User: The target is the bacterial UPF0235 protein BHV42_02365, and the binder is a nanobody, each numbered sequentially along its chain.

Target: MLKATKDGQVLLLRISPNASKNKIIKTSDGIKIKITAQPIDGKANKALIEFLSKQFKVPKSYFEIIRGETSKDKSVLINNIDAEKVNQINEMLNNIK

Starting nanobody: ELQLVESGGGLVQAGGSLTVSCAASGDISKYIYMGWSRQAPGKERELVAEIYDEGFTVYADTVKGRFTISRDNAKNTLYLQMNSLKPEDTAMYYCAAFGTRRYPGGKIHWGQGTQVTVSG

This is the structural model for those sequences.
């Protein structure tokens, strides 16, 4: 789920790089993101942002990795989204198997 | 320009408790989150705990239930209460303040560290 801060909404997630396809998985421990990109020179981070941007229909520039730039456990800030978009994203995340 | 100074480290016996503090030279409420990291000799620096401006916290699995992060914005001070200390907790403990690209321009401010040594 998204957590509010003064600069926007934070999504806590875990990355699984080198996957066969990009996918969001909901686990008992939270949100896991499978990313096809290799964890080299920030490629996985760029692919993550591109993937989230498409999934949430939010411009890429609204995303910032604020923790875990080089870790599988990441905090991603999403700024400039209103309450309606927040609800839509939380509903999407709740509906993931 | 933000300066962070850790204090309160020292030698403590296993099973004991210790509080480390981080005094900031400026207004810490401007930072989206602050945290503690630690580095043992020969190991990479690792996250210990962080606290966000709306109060939610994140802890490393190795310290959950034993460590508590808190902050006092009026005193511009971040705290880490460490209970049930183990020899594995021996490390240099670093305070950090993190901004976003918007504020204060994406910089990470680190303190110089305070040594915590757990014997026994």
């Amino acid at each position: 789920m998204l957590k509010a801060t003064k600069d926007g909404q934070v999504l806590l997630l875990r990355i699984s790089p080198n996957a066969s396809k990009n996918k969001i998985i909901k686990t008992s421990d939270g949100i896991k993101i499978k990313i096809t990109a290799q964890p080299i020179d920030g490629k996985a981070n760029k692919a993550l942002i591109e993937f989230l941007s498409k999934q949430f229909k939010v411009p890429k520039s609204y995303f910032e990795i604020i923790r875990g730039e080089t870790s599988k456990d990441k905090s991603v800030l999403i700024n400039n989204i209103d309450a309606e978009k927040v609800n839509q994203i939380n509903e999407m995340l709740n509906n993931i198997k | 320009e933000l300066q962070l100074v850790e204090s309160g480290g020292g030698l403590v016996q296993a099973g004991g408790s210790l509080t480390v503090s981080c005094a900031a030279s400026g207004d810490i409420s401007k930072y989206i989150y602050m945290g503690w990291s630690r580095q043992a000799p020969g190991k990479e620096r690792e996250l210990v705990a962080e606290i966000y401006d709306e109060g939610f916290t994140v802890y490393a699995d190795t310290v959950k239930g034993r460590f508590t992060i808190s902050r006092d914005n009026a005193k511009n001070t971040l705290y880490l209460q460490m209970n049930s200390l183990k020899p594995e907790d021996t490390a240099m403990y670093y305070c950090a303040a993190f901004g976003t690209r918007r504020y204060p321009g994406g910089k990470i401010h680190w303190g110089q560290g305070t040594q915590v040594t757990v014997s026994g």

Model: The structures and binding effects here are all computed predictions, which only experiments could confirm.

User: The first step is F56→D in the binder's CDR2, where the phenylalanine rests against target K3 and V10. What happens?

Model: The mutation is predicted to destabilize the complex greatly, and no reliable binding pose emerges. A short, charged aspartate probably cannot replace the ring's nonpolar contact with the valine and the lysine's hydrocarbon stem. The starting design remains the template, the best design so far.

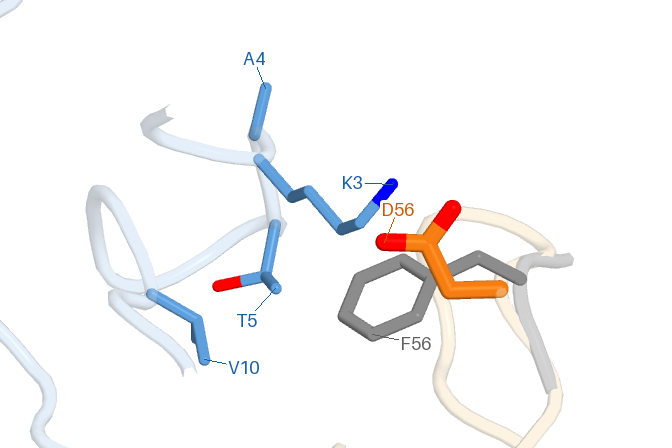
F56→D is overlaid on the earlier pose, with the old side chain gray, the new one orange and target K3, A4, T5 and V10 blue. These views use one predicted model apiece and draw its polar contacts as dashes; the text follows the consensus of the predictions, so the two can differ.

User: Nearby, binder E54 lies against target A4 and T5. What does E54→N do?

Model: It is predicted to destabilize the complex, and the binder's placement becomes uncertain. Asparagine is a carbon shorter, so it may bring a polar group to where glutamate offers these strand residues a nonpolar stem.

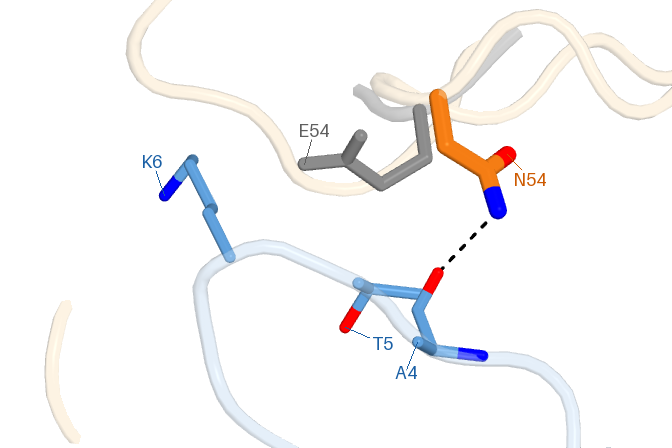
E54→N is shown beside target A4, T5 and K6.

User: And E54→L, at the same contact with target A4 and T5?

Model: A large stabilization is predicted, and this variant becomes the template. L54 keeps both contacts and also reaches target K6. Leucine likely suits the methyl groups of the alanine and threonine, and covers them without the cost of pulling a charge out of water.

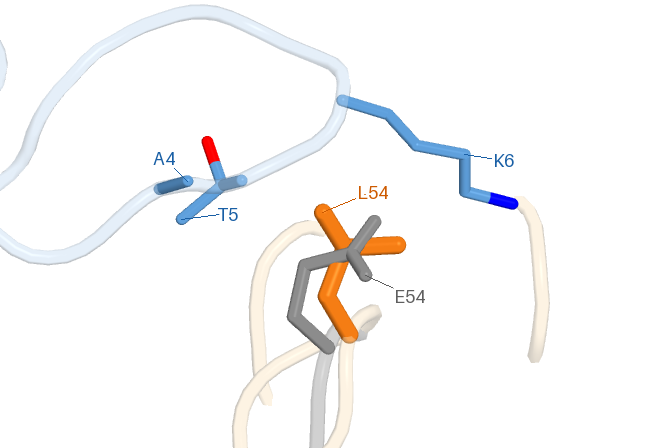
E54→L is shown with target A4, T5 and K6.

User: Binder D53, also in CDR2, touches target T5 and K6, hydrogen bonds to the K6 backbone and sits near the like charge of target D7. How does D53→K fare?

Model: It is predicted to destabilize the complex severely, leaving no dependable pose. Although a positive charge looks complementary to D7, the long lysine may fit poorly beside target K6, itself positive, and its side chain cannot accept a backbone hydrogen bond.

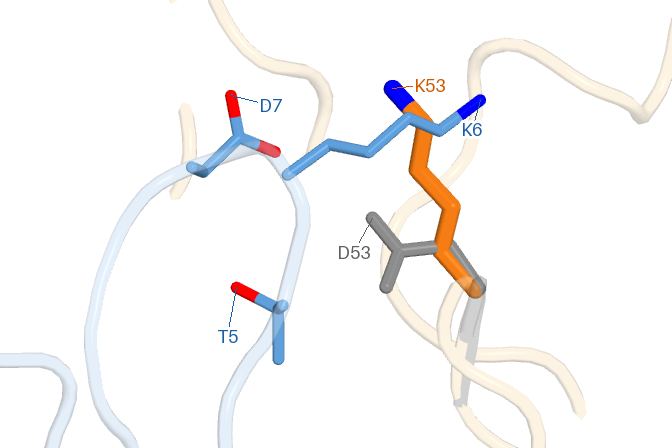
D53→K is overlaid on the earlier pose near target T5, K6 and D7.

User: In CDR3, binder T100 contacts target D7 and L77. What about T100→E?

Model: Predicted stability is about the same, so the template keeps T100. E100 finds no lasting partner, binder I32 loses target L77, and binder R101 loses hydrogen bonds to target F63 and E64. Meanwhile binder V58 settles against target L12. That may compensate, but the contacts do not fully explain the even result.

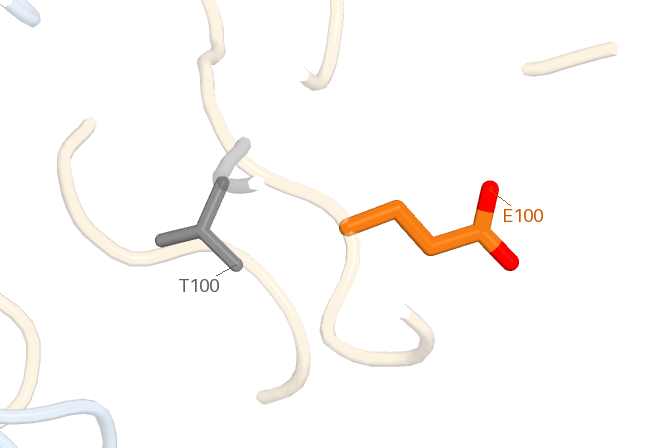
T100→E is shown with the old binder overlaid on the new pose and no target residue close enough to draw.

User: Binder I32 in CDR1 nestles against target T5, I66 and L77. What follows from I32→S?

Model: The complex is predicted to be far less stable, with no well-defined docking. Serine is small and polar, and probably leaves the hydrophobic patch formed by I66 and L77 poorly covered.

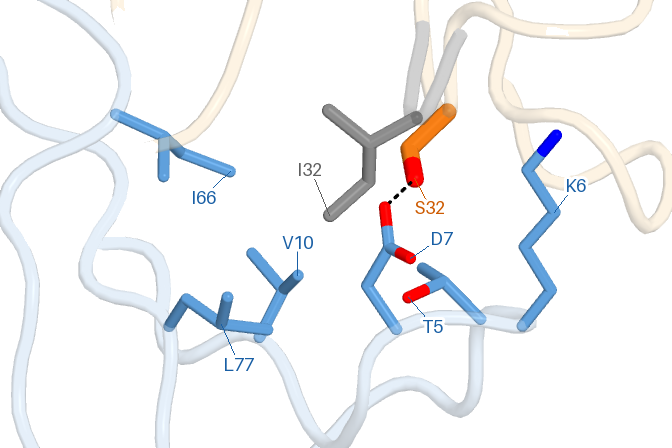
I32→S is shown among target T5, V10, I66 and L77.

User: Back at binder D53, with its hydrogen bond to the target K6 backbone, what does D53→S do?

Model: It leaves predicted stability essentially unchanged, and the template stays. S53 still touches K6 and bonds to its backbone, while the contact with target T5 and the charge repulsion with target D7 disappear. This suggests that the hydrogen bond matters more than the negative charge.

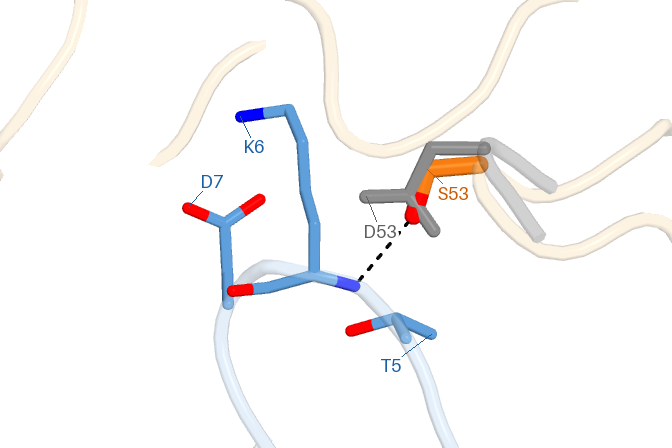
D53→S is shown beside target T5, K6 and D7.

User: What if I32→N replaces the binder isoleucine that meets target T5, I66 and L77?

Model: Strong destabilization is predicted, and the binder cannot be placed with confidence. Asparagine is closer to isoleucine in size than serine is, but its amide is likely a poor match for this largely nonpolar surface.

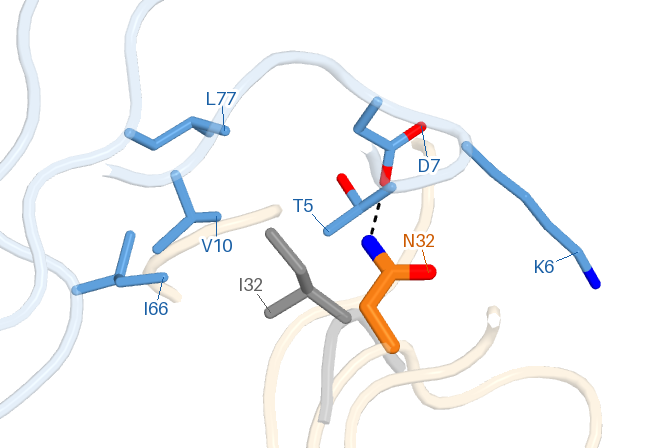
I32→N is shown among target T5, V10, I66 and L77.

User: And I32→H, facing those same target residues?

Model: This too is predicted to destabilize the complex greatly. H32 touches target T5 and I66 but no longer L77. A flat, polar ring apparently cannot fill the space as a branched aliphatic side chain does.

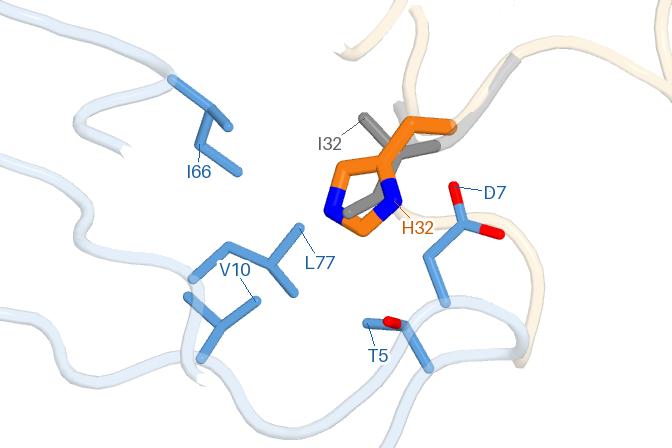
I32→H is shown with target T5, V10, I66 and L77.

User: The next step is D53→Q, at the binder aspartate beside target T5, K6 and D7. What is the result?

Model: The predicted effect is neutral, so D53 stays. Q53 touches target K6 and hydrogen bonds to the backbones of K6 and D7, as well as to the D7 side chain. The added bonds may only repay the cost of ordering a longer side chain and stripping its water.

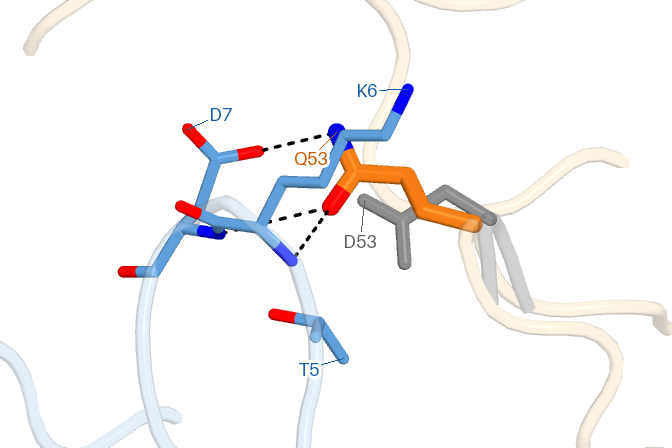
D53→Q is shown near target T5, K6 and D7.

User: Binder L54 covers target A4, T5 and K6. How does L54→F compare?

Model: It is predicted to destabilize the complex sharply, and no trustworthy pose remains. Hydrophobicity alone seems insufficient here, as the rigid ring may be too bulky for a spot that accommodates leucine.

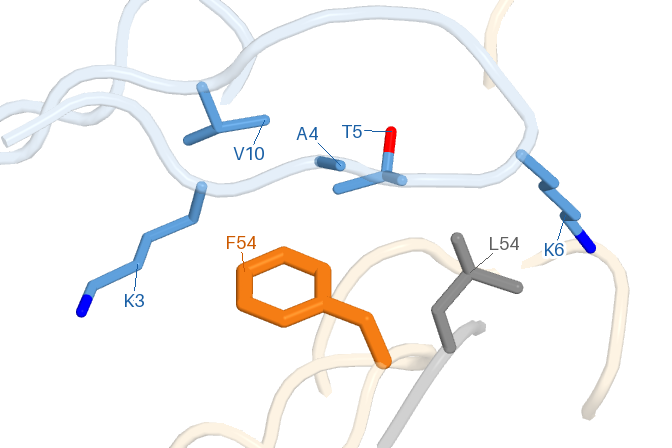
L54→F is shown with target K3, A4, T5, K6 and V10.

User: What about D53→R, where the binder aspartate bonds to the target K6 backbone?

Model: The prediction is a much less stable complex, without a settled arrangement. Like lysine, arginine is long, positive and unable to accept a hydrogen bond with its side chain, so it may meet the same difficulty beside K6.

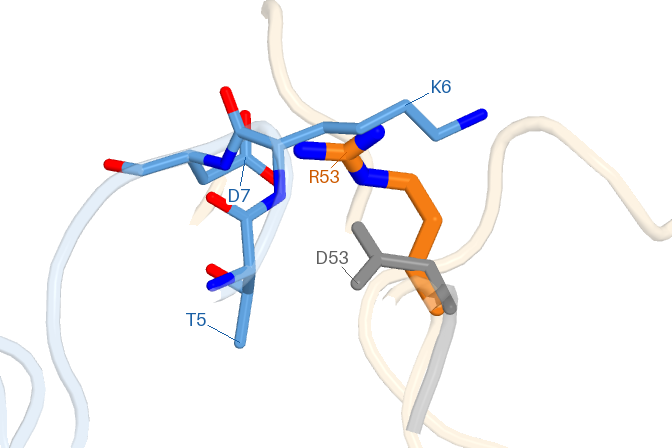
D53→R is overlaid on the earlier pose beside target T5, K6 and D7.

User: Binder V58 in CDR2 only grazes target L12. What does V58→N do?

Model: It is predicted to stabilize the complex, and joins L54 in the template. N58 makes fuller contact with L12. Asparagine extends farther than valine and may lean on the leucine while keeping its amide in water, though the contacts do not show why a polar residue is favored.

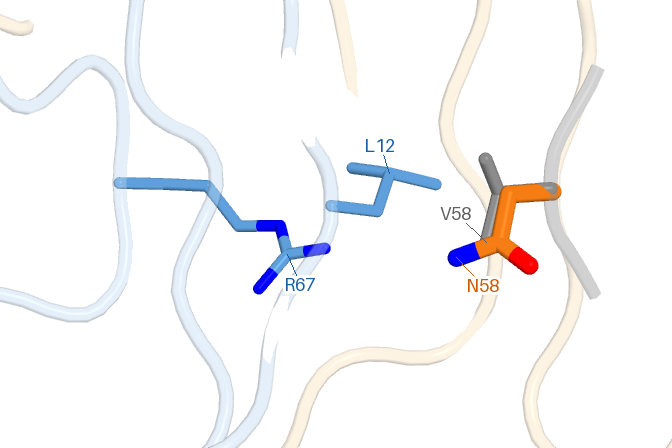
V58→N is shown with target L12 and R67.

User: In this template, binder D53 still touches target T5 and K6 and bonds to the K6 backbone. What happens with D53→W?

Model: A large destabilization is predicted, with no clear binding mode. The bulky indole probably crowds this target loop while giving up the aspartate's hydrogen bond.

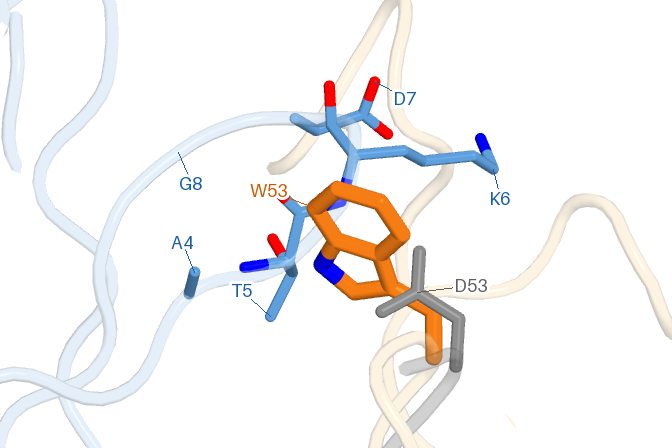
D53→W is overlaid on the earlier pose near target A4, T5, K6, D7 and G8.

User: Binder K30 in CDR1 hydrogen bonds through its backbone to target K6. What does K30→E change?

Model: Predicted stability hardly moves, and the mutation is not carried forward. E30 only brushes K6, and binder R101 loses its hydrogen bonds to target S61, F63 and E64. A negative charge near K6 might offset this, but the contacts alone do not account for the result.

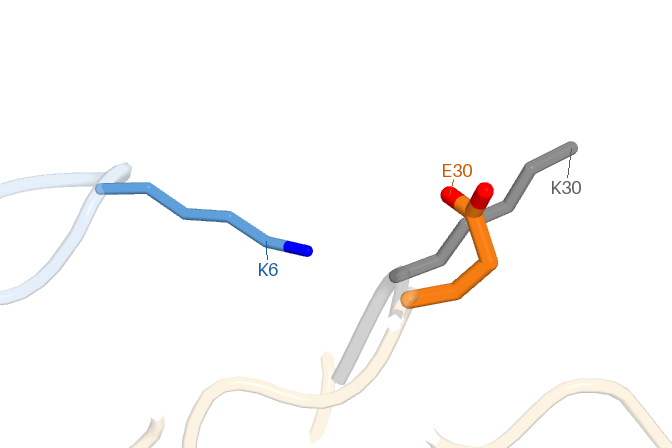
K30→E is shown beside target K6.

User: How about D53→L, replacing the binder aspartate against target T5 and K6?

Model: It is predicted to destabilize the complex heavily, leaving the pose unresolved. Leucine resembles aspartate in shape, but its side chain cannot hydrogen bond, which supports the idea that the K6 backbone needs a polar partner here.

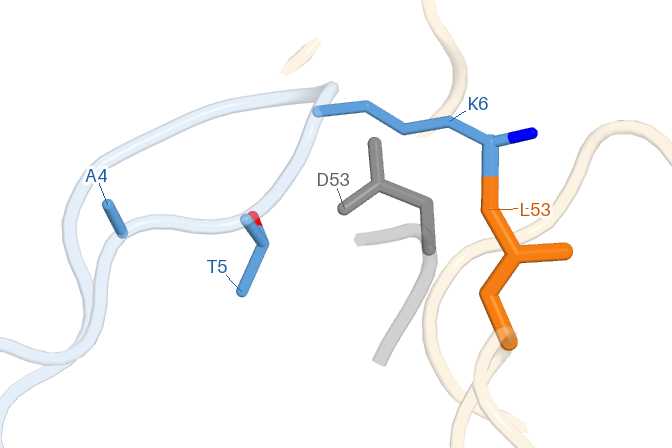
D53→L is shown with target A4, T5 and K6.

User: Binder R102 in CDR3 forms a salt bridge with target D7. What comes of R102→T?

Model: The complex is predicted to be about as stable as before, and the template retains R102. T102 has no persistent contact with the target. The salt bridge may contribute little overall, as is common when water competes for both charges.

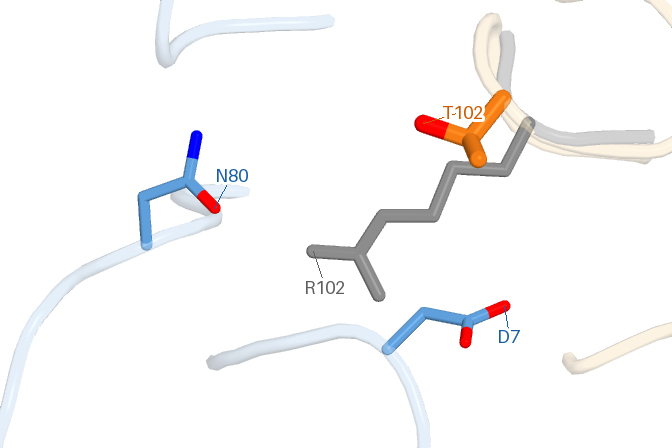
R102→T is shown near target D7 and N80.

User: Binder Y33 in CDR1 lies against target I66 and R67. What does Y33→L do?

Model: This mutation is predicted to stabilize the complex and enters the template. L33 keeps the contact with I66 but not R67. Binder I32 gains contact with I66, binder F98 shifts from target E64 and I66 to R67, and binder Y52 loses target T5. The smaller leucine may let its neighbors fit more snugly around I66.

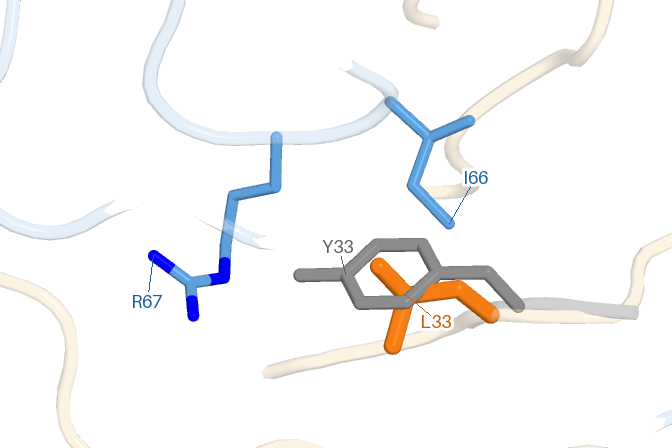
Y33→L is shown with target I66 and R67.

User: Which design is best overall?

Model: The one carrying Y33→L/E54→L/V58→N. It is predicted to form a far more stable complex than the starting nanobody, and its interface is modelled with confidence.

Final nanobody: ELQLVESGGGLVQAGGSLTVSCAASGDISKYILMGWSRQAPGKERELVAEIYDLGFTNYADTVKGRFTISRDNAKNTLYLQMNSLKPEDTAMYYCAAFGTRRYPGGKIHWGQGTQVTVSG

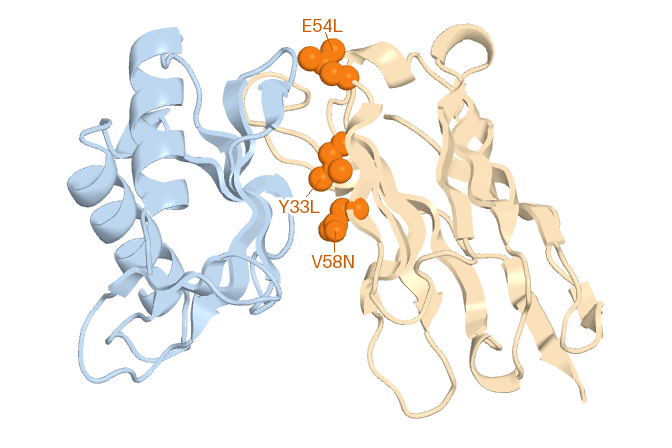
The whole final complex is shown with the target pale blue, the binder pale orange and the side chains that differ from the start as orange spheres.

User: What does this target want from a binder?

Model: The predictions favor well-fitted nonpolar side chains against the target's strands. In CDR1, that means isoleucine at binder position 32, against target T5, I66 and L77, and leucine at 33, against I66. In CDR2, it means leucine at 54, over target A4 and T5, and phenylalanine at 56, which lies against target K3 and L12 in the final model. Asparagine is preferred to valine at 58, also beside L12.

At binder position 53, the predictions favor a hydrogen bond acceptor for the target K6 backbone, with aspartate, serine and glutamine about equal. Binder E50 pairs with target R67 and binder Y52 bonds to target S75, but no step tests their importance. Binder positions 30, 100 and 102 each tolerate the substitution tried.

The changes to avoid, by these predictions, are polar residues at binder position 32, aspartate at 56, asparagine or a bulky phenylalanine at 54, and positive or hydrophobic side chains at 53.